# A minibinder against the molybdopterin synthase catalytic subunit

The surface covered on this target, the molybdopterin synthase catalytic subunit from Bacillaceae, comprised a largely hydrophobic face of strands and helix, an exposed strand edge and the loops nearby. No experiments were involved: all structures and binding effects were computational predictions.

Target sequence: MSELFKITKTPIEVNELIQHVTRRKAGAITTFIGTVREWTNGKKTLRLTYEAYIPMAESMLRQIGQEMKNRWPDTEAAIVHRIGTLEITDIAVAIAVSFSS

Starting binder: MSLRERLRRLRRALRFLQIRVAAAFIPGRRTATADFYDDDEDGEGEEDAADDEGRPRREPVPYPDWLLDDPELADEALEYAREQRRRRRRAAAQ

Backbone model:
Amino acid sequence: MSELFKITKTPIEVNELIQHVTRRKAGAITTFIGTVREWTNGKKTLRLTYEAYIPMAESMLRQIGQEMKNRWPDTEAAIVHRIGTLEITDIAVAIAVSFSS
Amino acid sequence: MSLRERLRRLRRALRFLQIRVAAAFIPGRRTATADFYDDDEDGEGEEDAADDEGRPRREPVPYPDWLLDDPELADEALEYAREQRRRRRRAAAQ
Repeated sequence: MSELFKITKTPIEVNELIQHVTRRKAGAITTFIGTVREWTNGKKTLRLTYEAYIPMAESMLRQIGQEMKNRWPDTEAAIVHRIGTLEITDIAVAIAVSFSS
Repeated sequence: MSLRERLRRLRRALRFLQIRVAAAFIPGRRTATADFYDDDEDGEGEEDAADDEGRPRREPVPYPDWLLDDPELADEALEYAREQRRRRRRAAAQ
């Protein structure tokens, strides 16, 4: 199964991550969804811009996934971070993890 | 493995990833910027969306925005990023 570690400029499809970590022997999946929120340190946010050099950022995400696999060999993970200009409530990052016991 | 133990391991693995993903976006201070409405504390900017002439104030943010509701996670990510820089400096000096 290929790994899903990606930087995207388009809206994140959370179901893609969930499907990626779904395994017959995994009875639970946990996720984290980070969004752009309206208030930051008492300031009202109009929009938020993330920037990254995509090949390097994706390489870092893959390394992070490998480090997790080294620590918990029976895990699966998917990580997608959106870059570019995001509006309030847009999903900026999604992470999914499952264990196969 | 019990349900409680399984959930604890999932939470630990998720935290592991959150810290490292956040840290990956910290080293470049220009990695995230936010446009804010003018937030004059004494002026309660009443110019709302109507014929608004408020120009957004653009500022860099020190962490990914999604960390701001979890200050312990933000501290851990900052510490992790600093440790990685120290490791790189020590490796380069040897």

The binder's first helix lay across the hydrophobic face, from target W72 and F99 to H81. Its first strand paired with the target's backbone between K44 and E51, and its second helix sat by target F32 and R37. Each trial made one substitution in the running best, initially the starting binder.

## The first helix and the adjoining loop

After A13→E, the binder was predicted to hold the target far more loosely than the running best did. The alanine had rested against target W72, whereas the variant could not be placed on the target with confidence. A longer, charged side chain probably could not fit this snug, nonpolar site.

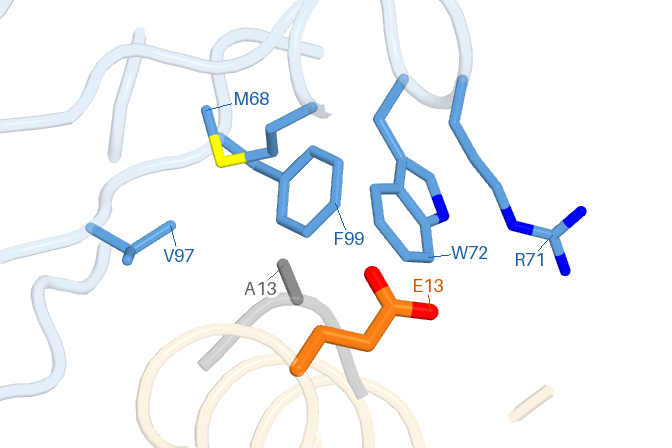
A13→E, with the variant laid onto the earlier pose near target M68, W72 and F99, showing the old side chain in gray, the new in orange and target residues in blue. Throughout, dashed lines are the polar contacts of just the one model drawn; the text follows the consensus of the predictions, so the two can differ.

For the R12→I variant, the predicted strength of binding persisted. Isoleucine removed a positive charge near target R71 and made contact with target W72. Both changes looked favorable chemically, but evidently counted for little, and arginine stayed.

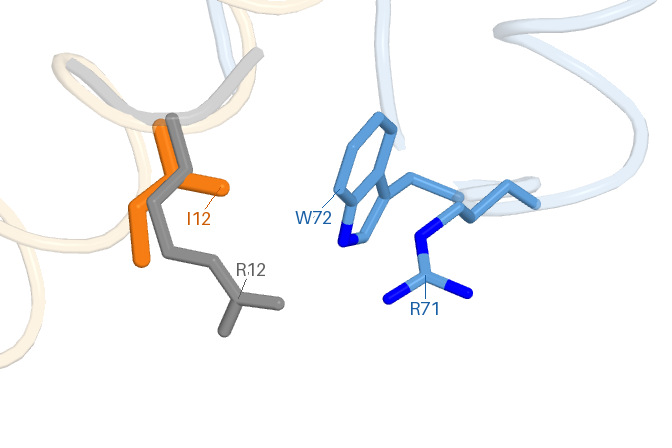
R12→I beside target R71 and W72.

According to the structural model, F25→Y left binding essentially unaffected. Phenylalanine had lain against target H81; tyrosine kept that contact, added a hydrogen bond to it and reached target Y50. Binder D65 meanwhile lost its contacts with target L48 and Y50. The site accepted either ring, and phenylalanine was retained.

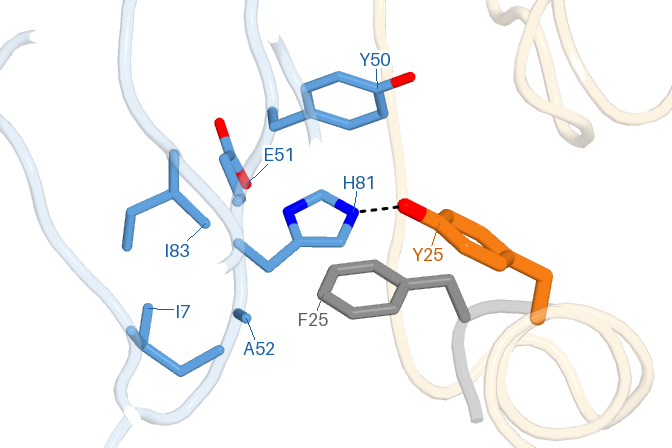
F25→Y near target Y50 and H81.

The predicted effect of F16→L was weaker binding. The ring had covered target E67, M68 and W72, while leucine touched only R71 and W72. The smaller side chain presumably could not span this stretch of target helix, so it was not kept.

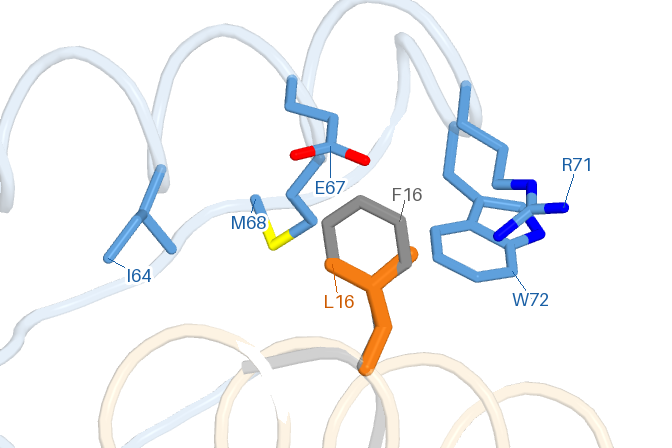
F16→L among target E67, M68, R71 and W72.

After R30→I, the binder was predicted to grip more tightly than the running best. The loop arginine had only grazed target E51, whereas isoleucine settled against target H81, and neighboring binder R29 reached target M56 and M60. A compact hydrophobic residue may have seated the loop better, outweighing contacts lost by binder D65 and W66. This variant became the running best.

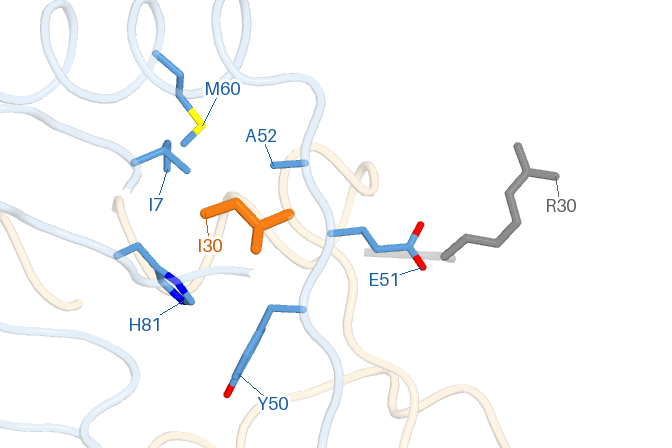
R30→I near target Y50, E51, M60 and H81, with the old binder laid onto the new pose.

## The strand edge and the central face

For the Y37→L variant, computed binding strength held steady. Leucine preserved the backbone hydrogen bond to target K44 and the packing against target K44 and L46. The aromatic ring therefore seemed dispensable, although the substitution was not carried forward.

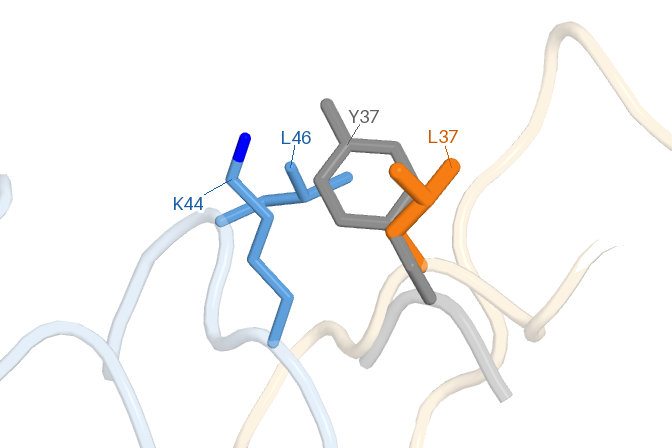
Y37→L beside target K44 and L46.

According to the structural model, D65→P increased binding. The aspartate, in the second helix, had made hydrogen bonds to target T40 and the backbone of target R37. Proline gave these up for contact with target L48. A nonpolar residue may have suited this spot better than a carboxylate, which is costly to strip of water. The variant became the running best, now carrying I30 and P65.

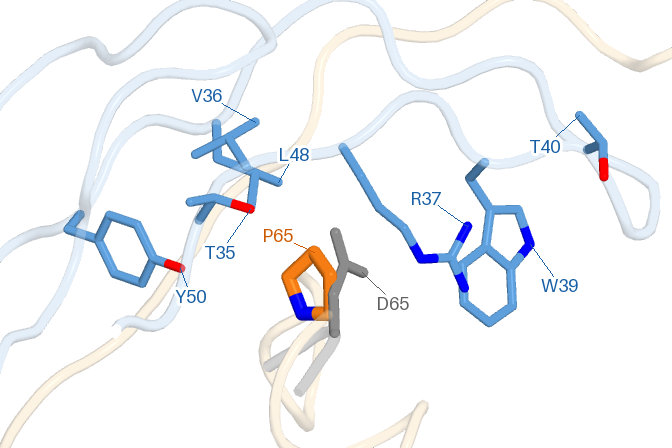
D65→P near target R37, T40, L48 and Y50.

The expected effect of D35→Y was a weaker interaction. Tyrosine kept the backbone hydrogen bonds to target L46 and R47 and still lay against R47, but lost the salt bridge to it. The bulky ring may have fitted the strand edge poorly, though this trial alone could not separate size from charge. Aspartate stayed.

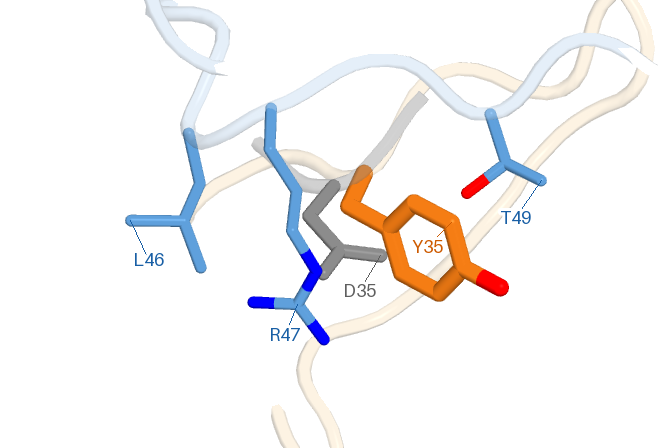
D35→Y beside target L46, R47 and T49.

After V21→Y, the modelled hold on the target was looser than that of the running best. Valine, in the first helix, had packed against target I79. Tyrosine instead reached target H81 and V93, forming a hydrogen bond with H81, while binder L14 lost touch with target V97. The large ring probably disturbed the seating of the helix, and it was discarded.

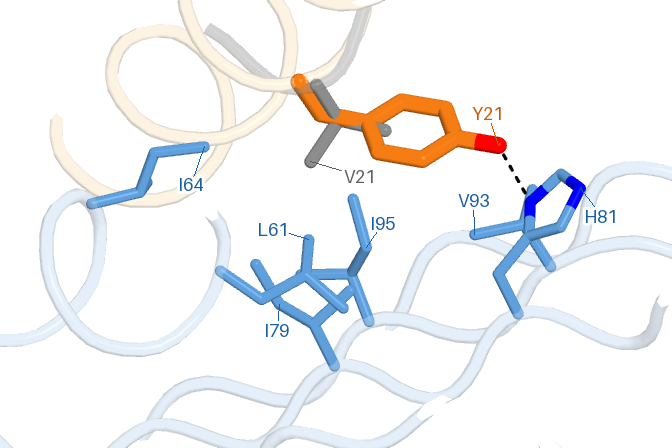
V21→Y among target I79, H81, V93 and I95.

For the P65→F variant, predicted binding stayed at much the same strength. Phenylalanine retained target L48, added T40 and T45, and made a backbone hydrogen bond to Y50. That two such different nonpolar residues performed alike suggested that proline's rigidity was not essential. Proline remained.

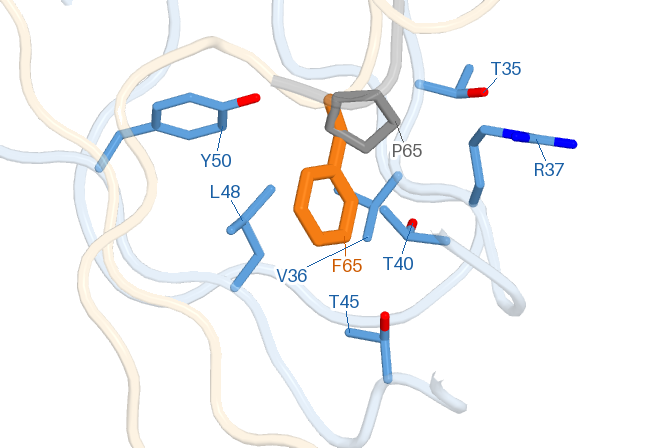
P65→F near target T40, T45, L48 and Y50.

## The two ends of the first helix

According to the structural model, R9→K made no appreciable difference to binding. Lysine reproduced the salt bridge to target D74 and the contact with target F99, and also touched W72. The similar chemistry fitted the similar result, and arginine was kept.

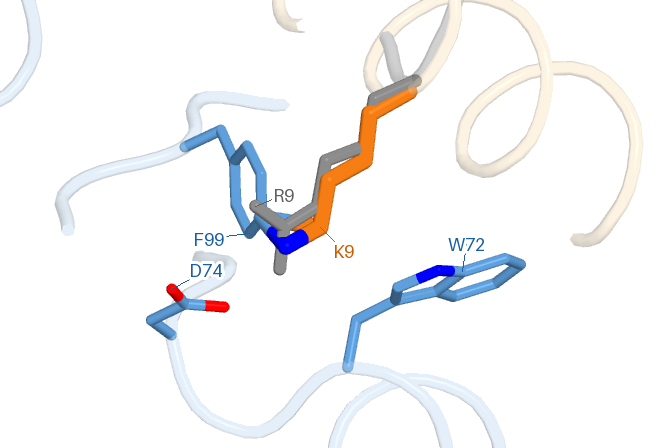
R9→K beside target W72, D74 and F99.

The predicted effect of F25→R was much weaker binding. In the running best, the ring lay against both target Y50 and H81, but arginine merely brushed Y50. Binder P64 also lost target Y50, and binder Y80 its hydrogen bond to target E67. A flexible, charged chain was apparently a poor replacement for a flat ring, and it was dropped.

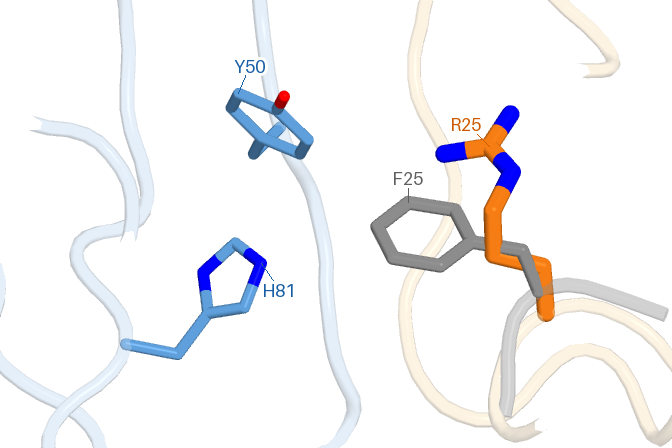
F25→R near target Y50 and H81.

After F25→L, the binder was expected to hold on far more loosely than the running best. Leucine touched target Y50 but not H81, and the same P64 and Y80 contacts disappeared, along with the salt bridge from binder R9 to target D74. Hydrophobicity alone seemed insufficient, since only phenylalanine and tyrosine had served here. Phenylalanine again stayed.

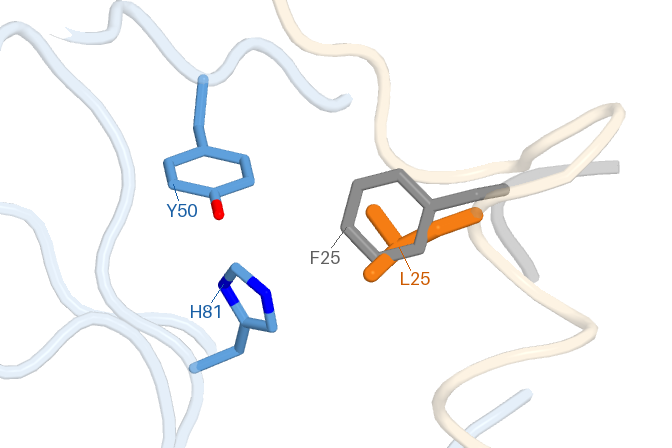
F25→L near target Y50 and H81.

For the P27→N variant, the predicted strength of binding grew. Neither residue, at the end of the first helix, made lasting contact with the target. Binder L68 gained target T40 while several other contacts vanished, so the contacts did not explain the gain. Replacing proline may have relaxed the local backbone. N27 joined I30 and P65 in the running best.

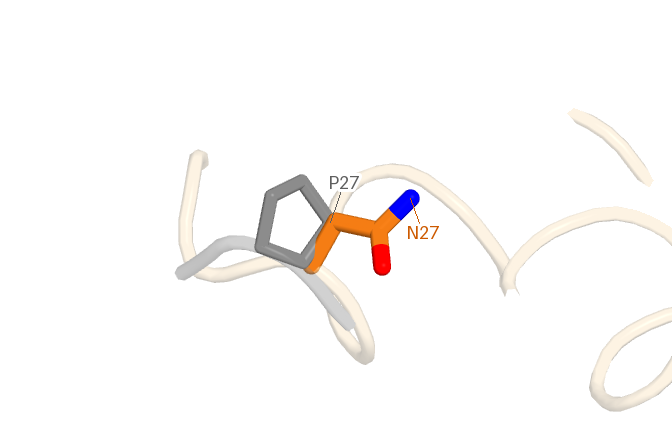
P27→N, with no target residue close enough to be drawn.

## Side chains along the helix and strand

According to the structural model, F36→Y left binding unchanged. Both rings, on the binder's first strand, rested against target K43. The hydroxyl found no evident partner, and the substitution was not adopted.

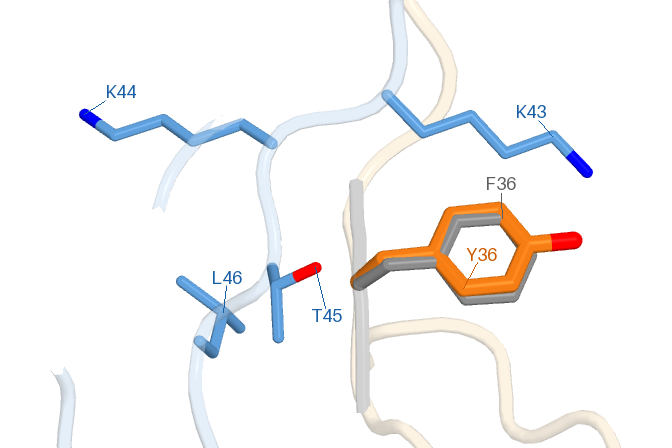
F36→Y beside target K43, K44, T45 and L46.

The computed effect of A24→D was that binding became neither stronger nor weaker. Alanine had packed against target M60, while aspartate only skimmed M60, L61 and I64. This helix position perhaps left enough room for the charge to stay in water. Alanine was retained.

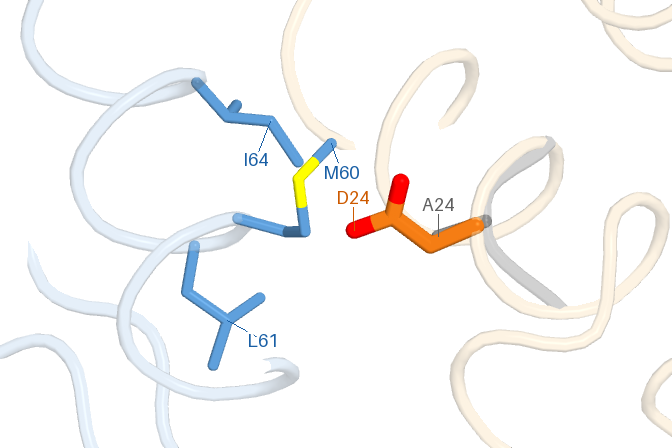
A24→D near target M60, L61 and I64.

After L14→I, the modelled grip was about as tight as that of the running best. Isoleucine kept the contacts with target T30, F32, I95 and V97 and added T31. This patch seemed to accept either branched aliphatic shape, and leucine stayed.

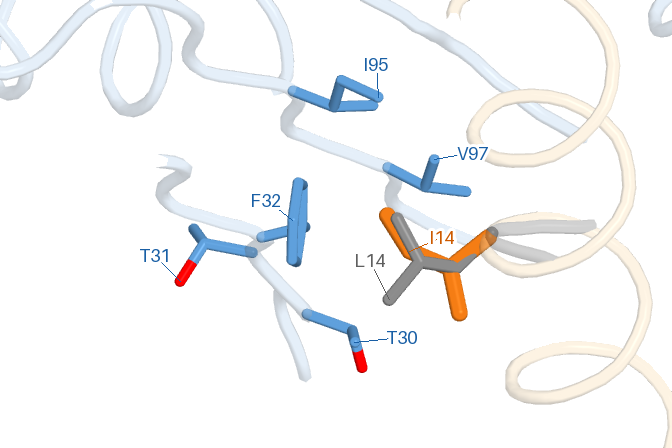
L14→I among target T30, T31, F32, I95 and V97.

For the D35→A variant, predicted binding strength was maintained. Alanine lost both the salt bridge and the packing with target R47, but preserved the backbone hydrogen bonds to L46 and R47. The salt bridge thus appeared dispensable, pointing to bulk as the likelier problem with tyrosine. Alanine was not carried forward.

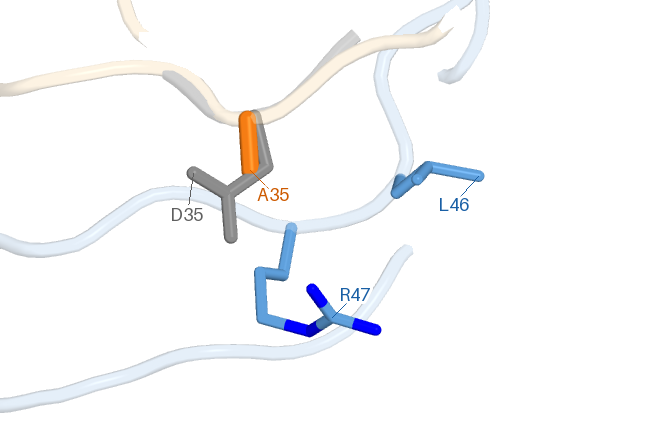
D35→A beside target L46 and R47.

According to the structural model, R9→N had little effect on binding. Asparagine still touched target W72 and F99 but formed no salt bridge with D74. Positive charge seemed optional here, and the running best stood.

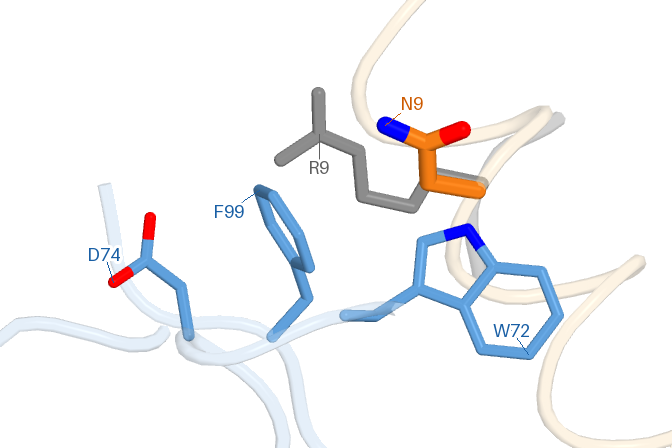
R9→N beside target W72, D74 and F99.

## The interface as a whole

The best design overall carried P27→N + R30→I + D65→P. It was predicted to bind far better than the starting binder, with a confidently modelled interface.

Final binder: MSLRERLRRLRRALRFLQIRVAAAFINGRITATADFYDDDEDGEGEEDAADDEGRPRREPVPYPPWLLDDPELADEALEYAREQRRRRRRAAAQ

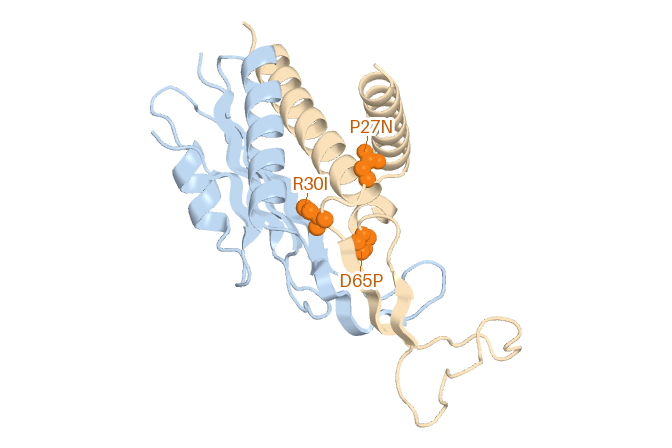
The final complex, with the target in pale blue, the binder in pale orange and side chains that differ from the start as orange spheres.

The predictions favored a closely fitted, hydrophobic first helix. That meant a small residue at binder position 13 against target W72, phenylalanine at 16 across E67, M68 and W72, and compact valine at 21 against I79. Position 25 needed an aromatic ring near target Y50 and H81, while leucine or isoleucine served at 14. Binder L10 and L17 also lined this face, and W66 covered target F32 and V93, but none was varied.

Beyond the helix, the predictions favored isoleucine at binder position 30 against target H81, a nonpolar residue at 65 against L48, and asparagine over proline at 27. Backbone pairing with the target's strand edge ran through binder positions 31, 33, 35 and 37, whereas the salt bridges from 9 and 35 could each be lost at little predicted cost. The choices to avoid were glutamate at 13, arginine or leucine at 25, leucine at 16, and bulky tyrosine at 21 or 35.